# Substitutions in a minibinder against a Streptomyces acyl carrier protein

The target was an acyl carrier protein from an unclassified Streptomyces.

Target sequence: MDTPASPQSPRTASPQAPGTSDLITGMLVDKFEVDRAAVTPDALMTDLLVDSLMAVELAVTLKDELKVVVTEDELRELPFAEFASRVDGRRGR

Starting binder: DEEEEDEEEEEWREEFEKIYKEVREVLKKAKKFGGKKIDDKRALRLINAIIQLLEMIEEGIISEEEFLRFIEGAGLYERLMELIEEIEQ

Co-folded model of the target and the binder:
Amino acid sequence: MDTPASPQSPRTASPQAPGTSDLITGMLVDKFEVDRAAVTPDALMTDLLVDSLMAVELAVTLKDELKVVVTEDELRELPFAEFASRVDGRRGR
Amino acid sequence: DEEEEDEEEEEWREEFEKIYKEVREVLKKAKKFGGKKIDDKRALRLINAIIQLLEMIEEGIISEEEFLRFIEGAGLYERLMELIEEIEQ
């Protein structure tokens, strides 16, 4: 074969748009220096937010950036996936 | 039928008013005594978080009960008092 071949990139699914989970993960990693590998769907929010100030700061950040109000009980009791699902359902899209 | 809001609100309102007053007095002390020490980013984040909670309750975004849960459940009031004692030294 002697001619230039067209470059061919594998194409699979379209990239997904960033979702609420990705936004919250970014807040946790960037603002609170949480290890990105620790942010798994079944990780408890209270384990990710080891400092009591972090919980309030996340609540304020969600209100400011996503216009979502969360409770301290949710930050204390929920795993990440469930917490993110509740935030997503409350966004006033 | 129950007027749950009236009776529970009175209990939370008494506790809320007590904590709200104390938080505001502590913030005044932080402002008065801690100008340069409050430039610490973590201390400023604590102060700002509490101010934001106060604004949220005053704007009606959260209830008095939710404010108290954040202040007491997260130990923020105690953390703020510790900061003030450090600054006053």

All structures and binding changes were predicted by computation, and none was measured.

Trial 1. Engineered into the starting binder, L to W at position 46, I to L at 61, F to R at 70 and A to Q at 74 greatly loosened predicted binding. The variant could not be placed reliably on the target. Binder F70 had lain against target V56, A59, T71, E72 and L75, a partly hydrophobic patch that probably suits arginine poorly, although any of the four substitutions could have contributed.

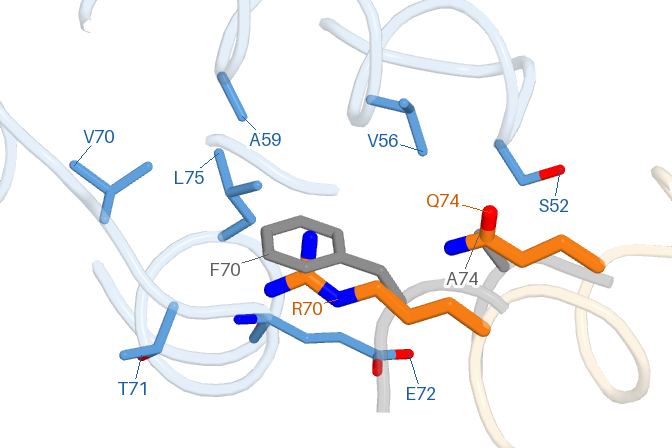
F to R at 70 and A to Q at 74 near target S52, V56, A59 and L75, with old side chains gray, new ones orange and target residues blue. The close-ups each come from a single predicted structure, whose polar contacts are dashed; the text goes by what most predictions agree on, which may be fewer bonds.

Trial 2. The predicted affinity of a variant with E to F at position 3, L to Y at 27 and G to F at 73 came out ahead of the starting design. Positions 3 and 27, in the binder's first helix, stayed off the interface. In the third helix, G73 had only grazed target E72, whereas the new ring met target A55, E72, L75 and R76. This added surface plausibly outweighed several losses, including the salt bridge from binder R69 to target D73. The variant became the incumbent.

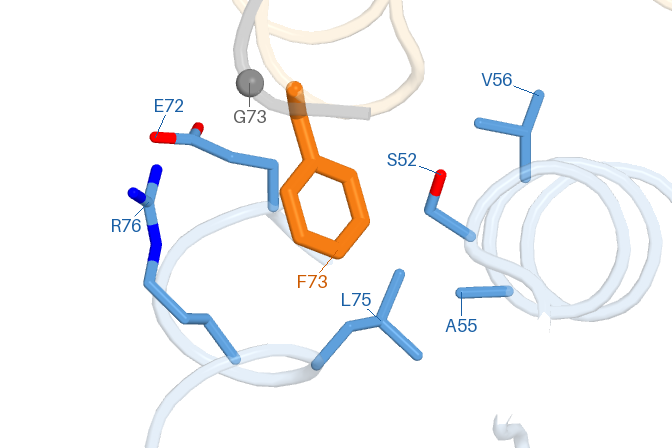
G to F at 73, with target A55, E72, L75 and R76.

Trial 3. In the model, E to N at position 2 and M to K at 56 left the binder worse at binding than the incumbent. Position 2 made no lasting contact. M56, in the binder's second helix, had rested against target K63, while the lysine formed a salt bridge with target D64. Binder I61 and E66 gained polar contacts with target K63, but binder F70 lost target T71 and E72, which may have cost more. Neither substitution was kept.

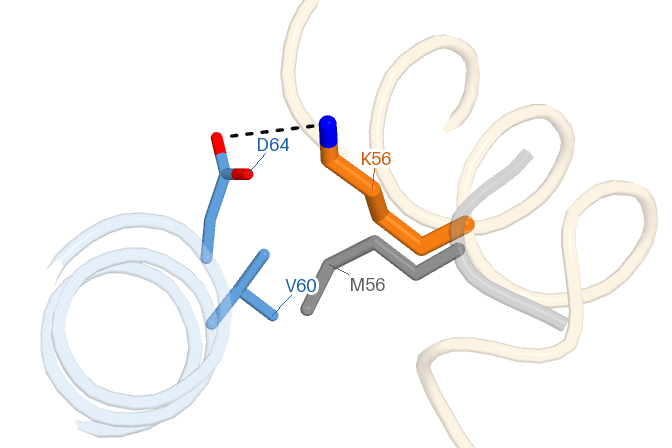
M to K at 56 near target V60 and D64, with the old binder laid onto the new pose.

Trial 4. Introduced together, R to Y at position 45, L to P at 46, A to L at 49 and L to Q at 53 sharply weakened predicted binding, and no dependable pose emerged. All four lay in the binder's second helix. Tyrosine could not reproduce the salt bridge from R45 to target E57, glutamine replaced a hydrophobic neighbour of target V56, and proline tends to break helices. These effects could not be separated, and the incumbent stood.

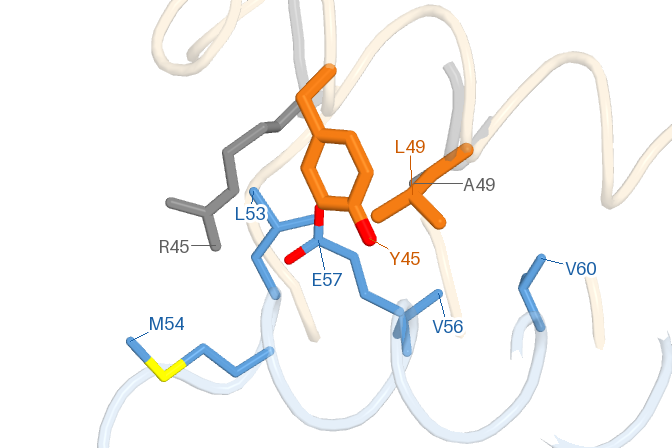
R to Y at 45 and A to L at 49 near target L53, V56, E57 and V60, with the variant laid onto the earlier pose.

Trial 5. With R to Q at position 45, Q to M at 52, M to L at 56 and I to V at 62, computed affinity fell far behind the incumbent's. The binding mode was uncertain. The variant again lacked the positive charge facing target E57, and it also altered the side chains beside target V60, K63 and V69, so no single cause could be assigned. It was discarded.

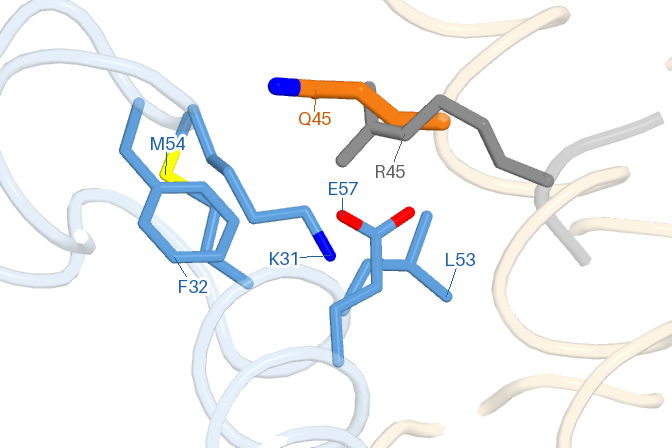
R to Q at 45, with target L53, M54 and E57.

Trial 6. E to N at position 2 and Q to K at 52 appeared, in the model, to make the binder better at binding. Position 2 remained away from the target. Binder K52 kept the glutamine's contact with target V60 and added a salt bridge to target D64, although binder I61 lost target K63. Lysine probably suited this site because its aliphatic stem could cover the valine while its charged tip reached the aspartate. Both substitutions entered the incumbent.

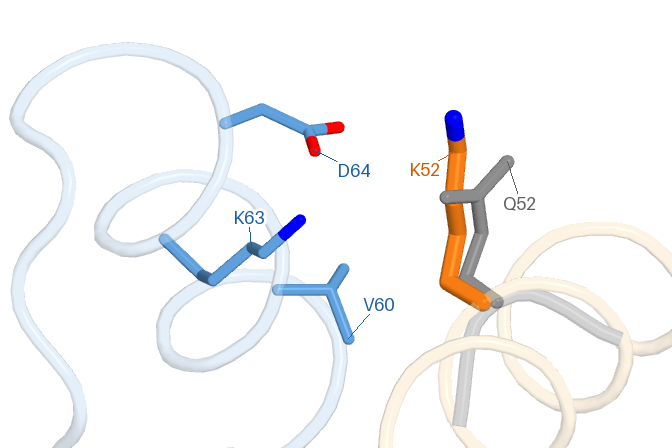
Q to K at 52, with target V60, K63 and D64.

Trial 7. Built into the new incumbent, V to I at position 26 and M to K at 56 loosened predicted binding. Position 26 lay outside the interface. Binder K56 gave up target K63 for V60 and D64, both already served by binder K52, which lost its hold on V60. Some contacts formed elsewhere, but binder L46 separated from target L53. As in trial 3, lysine here seemed to rearrange the interface without net benefit, and it was not retained.

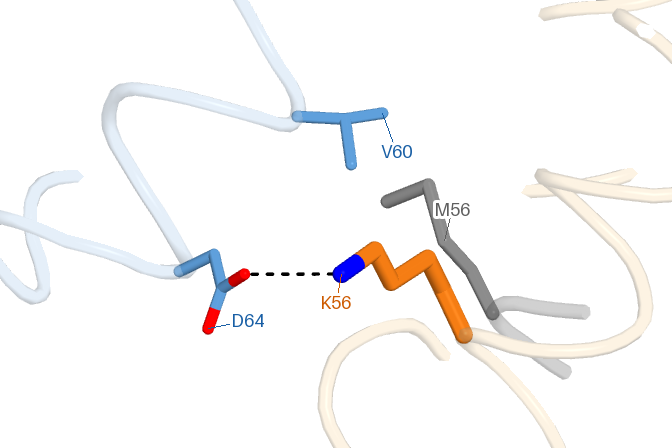
M to K at 56 beside target V60 and D64, with the old binder superposed on the new pose.

Trial 8. The modelled affinity of a variant with E to P at position 8 and A to L at 49 came out behind the incumbent's. Binder A49 had only skimmed the target, whereas leucine pressed against target V56, E57 and V60. Meanwhile, binder L53 lost target V56, binder I61 lost target V69, and binder E59 lost its salt bridge to target K63. The bulkier residue may have displaced its neighbours, or the proline, though outside the interface, may have strained the first helix. The incumbent was unchanged.

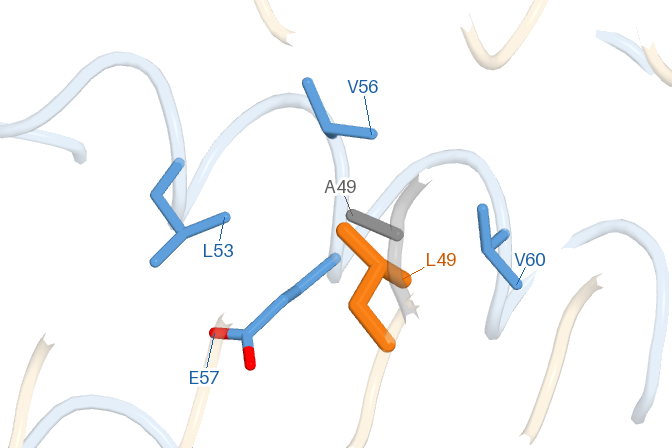
A to L at 49, with target L53, V56, E57 and V60.

Trial 9. In the model, E to R at positions 14 and 15, with R to G at 69, left the binder worse at binding. Neither new arginine engaged the target. Binder R69 had lain along target E72, which glycine scarcely reached, and binder F73 lost target S52. Glycine may also have made the third helix less stable. The substitutions were dropped.

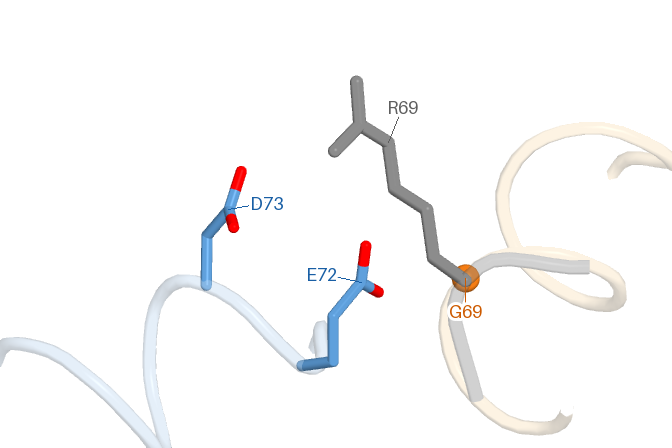
R to G at 69, with target E72 and D73.

Trial 10. Placed in the incumbent, R to L at position 45, K to S at 52 and F to Y at 73 greatly loosened predicted binding. Binder Y73 kept the phenylalanine's contacts and added a backbone hydrogen bond to target S52, while binder R79 lost its hydrogen bond to that serine. The other two substitutions removed the salt bridges to target E57 and D64, the likeliest reason for the decline. The variant was set aside.

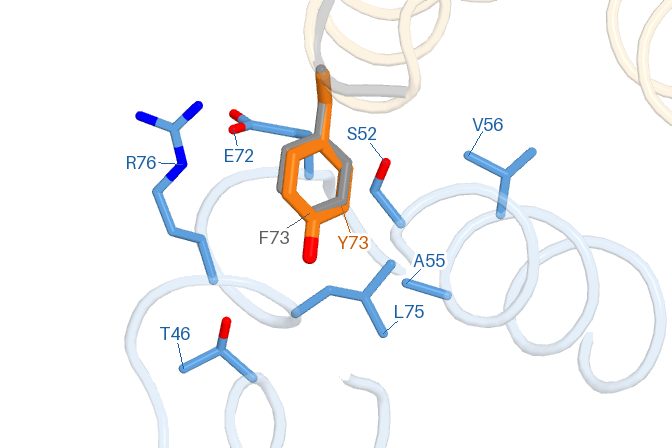
F to Y at 73, with target T46, S52, A55, E72 and R76.

Trial 11. With D to S at position 1 and F to Y at 70, predicted affinity came out far behind the incumbent's. Position 1 had no persistent target partner. Binder Y70 gained target V56 and hydrogen bonds to the backbone of target V70 and E72, but lost target L75. Accommodating the hydroxyl may have pulled the ring out of its hydrophobic seat, although the contacts alone did not explain so large a drop. Neither change was carried forward.

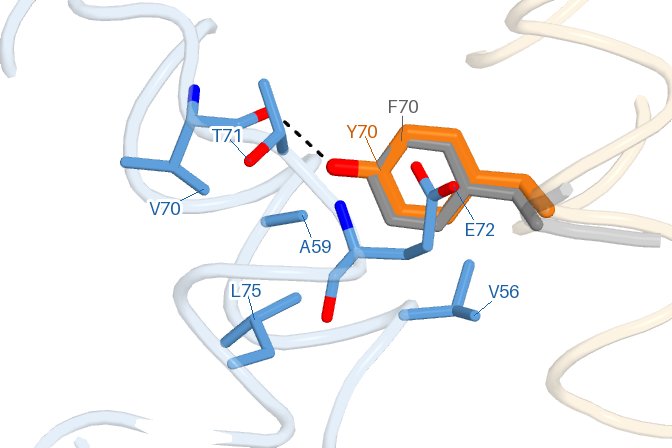
F to Y at 70, with target V56, V70, E72 and L75.

Trial 12. L to F at position 46, I to M at 61 and F to N at 70 left the binder much worse at binding in the model, with no trustworthy placement on the target. Asparagine was probably too small and polar to cover target A59 and L75 as the ring had. The side chains facing target L53 and V69 also changed, so the cause remained ambiguous. The incumbent stood.

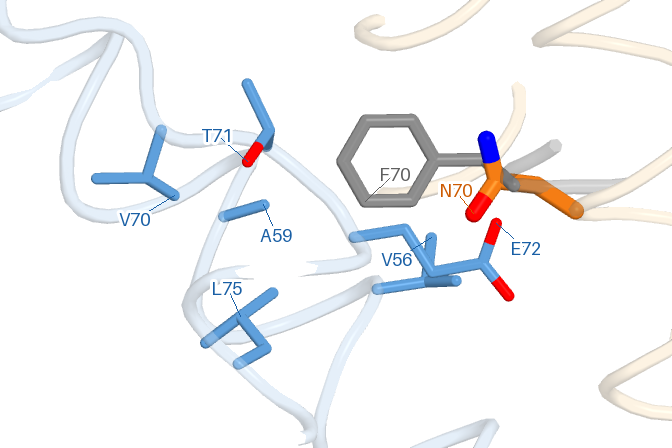
F to N at 70, with target A59, T71, E72 and L75.

Trial 13. Engineered together, L to R at position 44, L to V at 46, R to G at 69 and F to V at 73 strongly weakened predicted binding. Binder position 44 stayed clear of the target, and V46 still touched target L53. Binder V73, however, reached only target E72, giving up S52, A55 and R76, and binder G69 offered E72 almost nothing. The third helix had apparently lost much of its grip, and the variant was rejected.

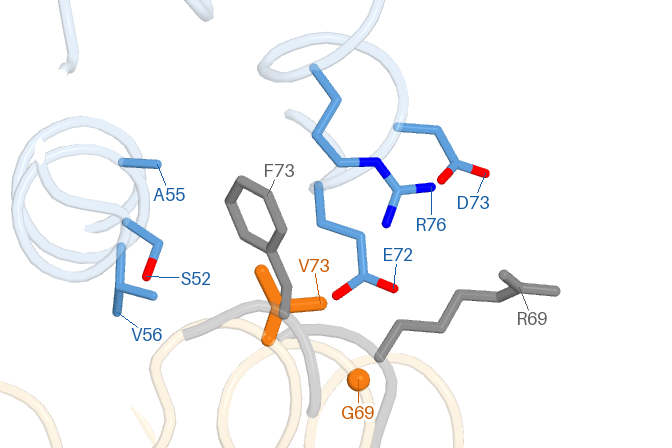
F to V at 73 and R to G at 69, with target S52, A55, E72 and R76.

Trial 14. The computed affinity of a variant with R to K at position 45, L to F at 53 and I to E at 62 fell far behind, and its pose was unresolved. Lysine kept the charge facing target E57 but offered less reach than arginine. Phenylalanine may have crowded target V56, and glutamate put a charge near target V69. None was tested alone, and none was kept.

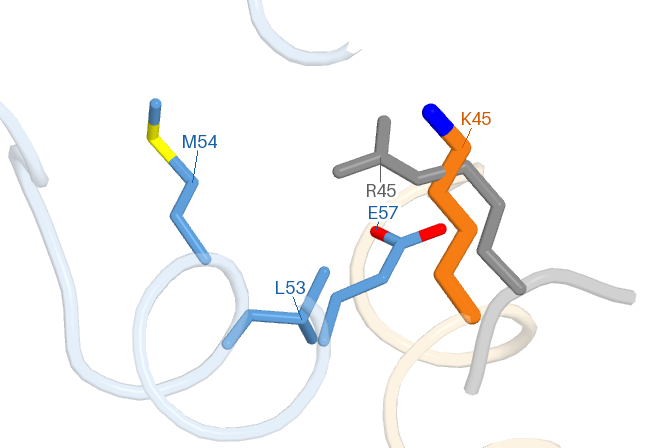
R to K at 45, with target L53, M54 and E57.

Trial 15. In the model, D to S at position 1, E to K at 66, R to S at 69 and F to Y at 73 left the binder better at binding. Binder K66 settled against target T71, which the glutamate had only brushed, and binder S69 replaced the arginine's packing against target E72 with a hydrogen bond. Binder Y73 kept the ring's contacts and added hydrogen bonds to target T46 and, through the backbone, S52. Binder R45 gained a salt bridge to target D51, and it and R79 met target L53 as binder L46 withdrew. Unlike in trial 10, tyrosine was accompanied by both R45 and K52. The gain could not be assigned to one substitution, and all four entered the incumbent.

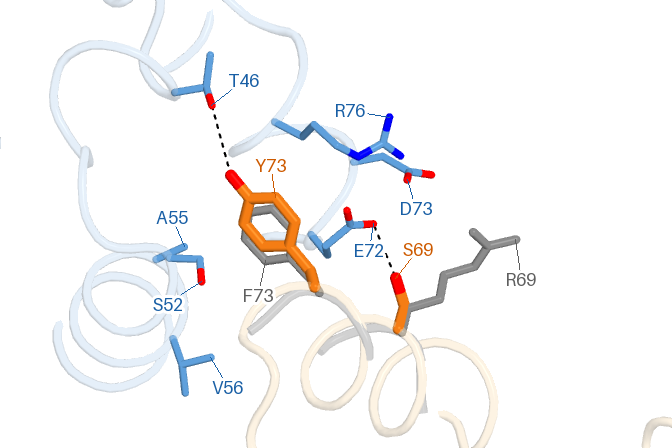
F to Y at 73 and R to S at 69, with target T46, S52, E72 and R76.

Trial 16. Added to that incumbent, K to E at position 36, A to L at 49 and F to Y at 70 greatly loosened predicted binding. Position 36 sat in a binder loop away from the target, and L49 again met target V56, E57 and V60. Binder Y70 hydrogen-bonded to the backbone of target V70 but lost target A59, T71, E72 and L75. Binder R45 also lost target D51 and L53. The result resembled trials 8 and 11, and the incumbent was retained.

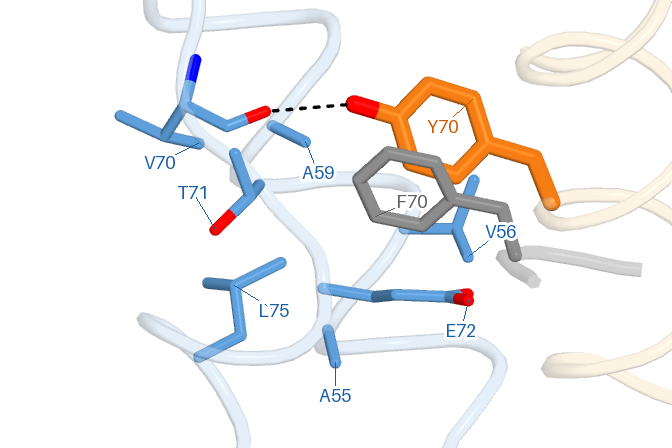
F to Y at 70, with target V56, A59, V70 and L75.

The best design was the variant from trial 15, which had a confidently modelled interface and was predicted to bind far better than the starting binder.

Final binder: SNFEEDEEEEEWREEFEKIYKEVREVYKKAKKFGGKKIDDKRALRLINAIIKLLEMIEEGIISEEKFLSFIEYAGLYERLMELIEEIEQ

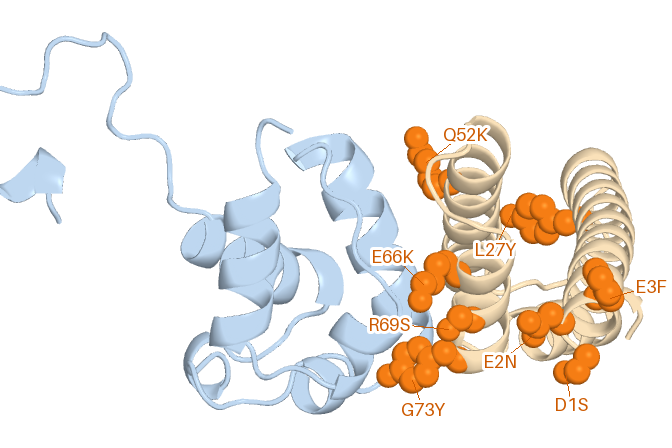
The final complex, with the target pale blue, the binder pale orange and side chains that differ from the start as orange spheres.

The predictions favored two aromatic anchors on the binder's third helix. Position 70 called for phenylalanine against target V56, A59, T71, E72 and L75. Position 73 called for a ring against target S52, A55, E72 and R76, with tyrosine also able to hydrogen-bond to T46. Around these anchors, the model favored basic side chains facing the target's acids: R45 for D51 and E57, K52 for D64, and R79 for D51. Binder M56 covered target V60 and K63, while binder K66 and S69 complemented target T71 and E72.

The predictions disfavored variants that replaced binder R45 or F70, or that carried leucine at 49, lysine at 56, glycine at 69 or valine at 73. Because substitutions always came in groups, these preferences remained inferences.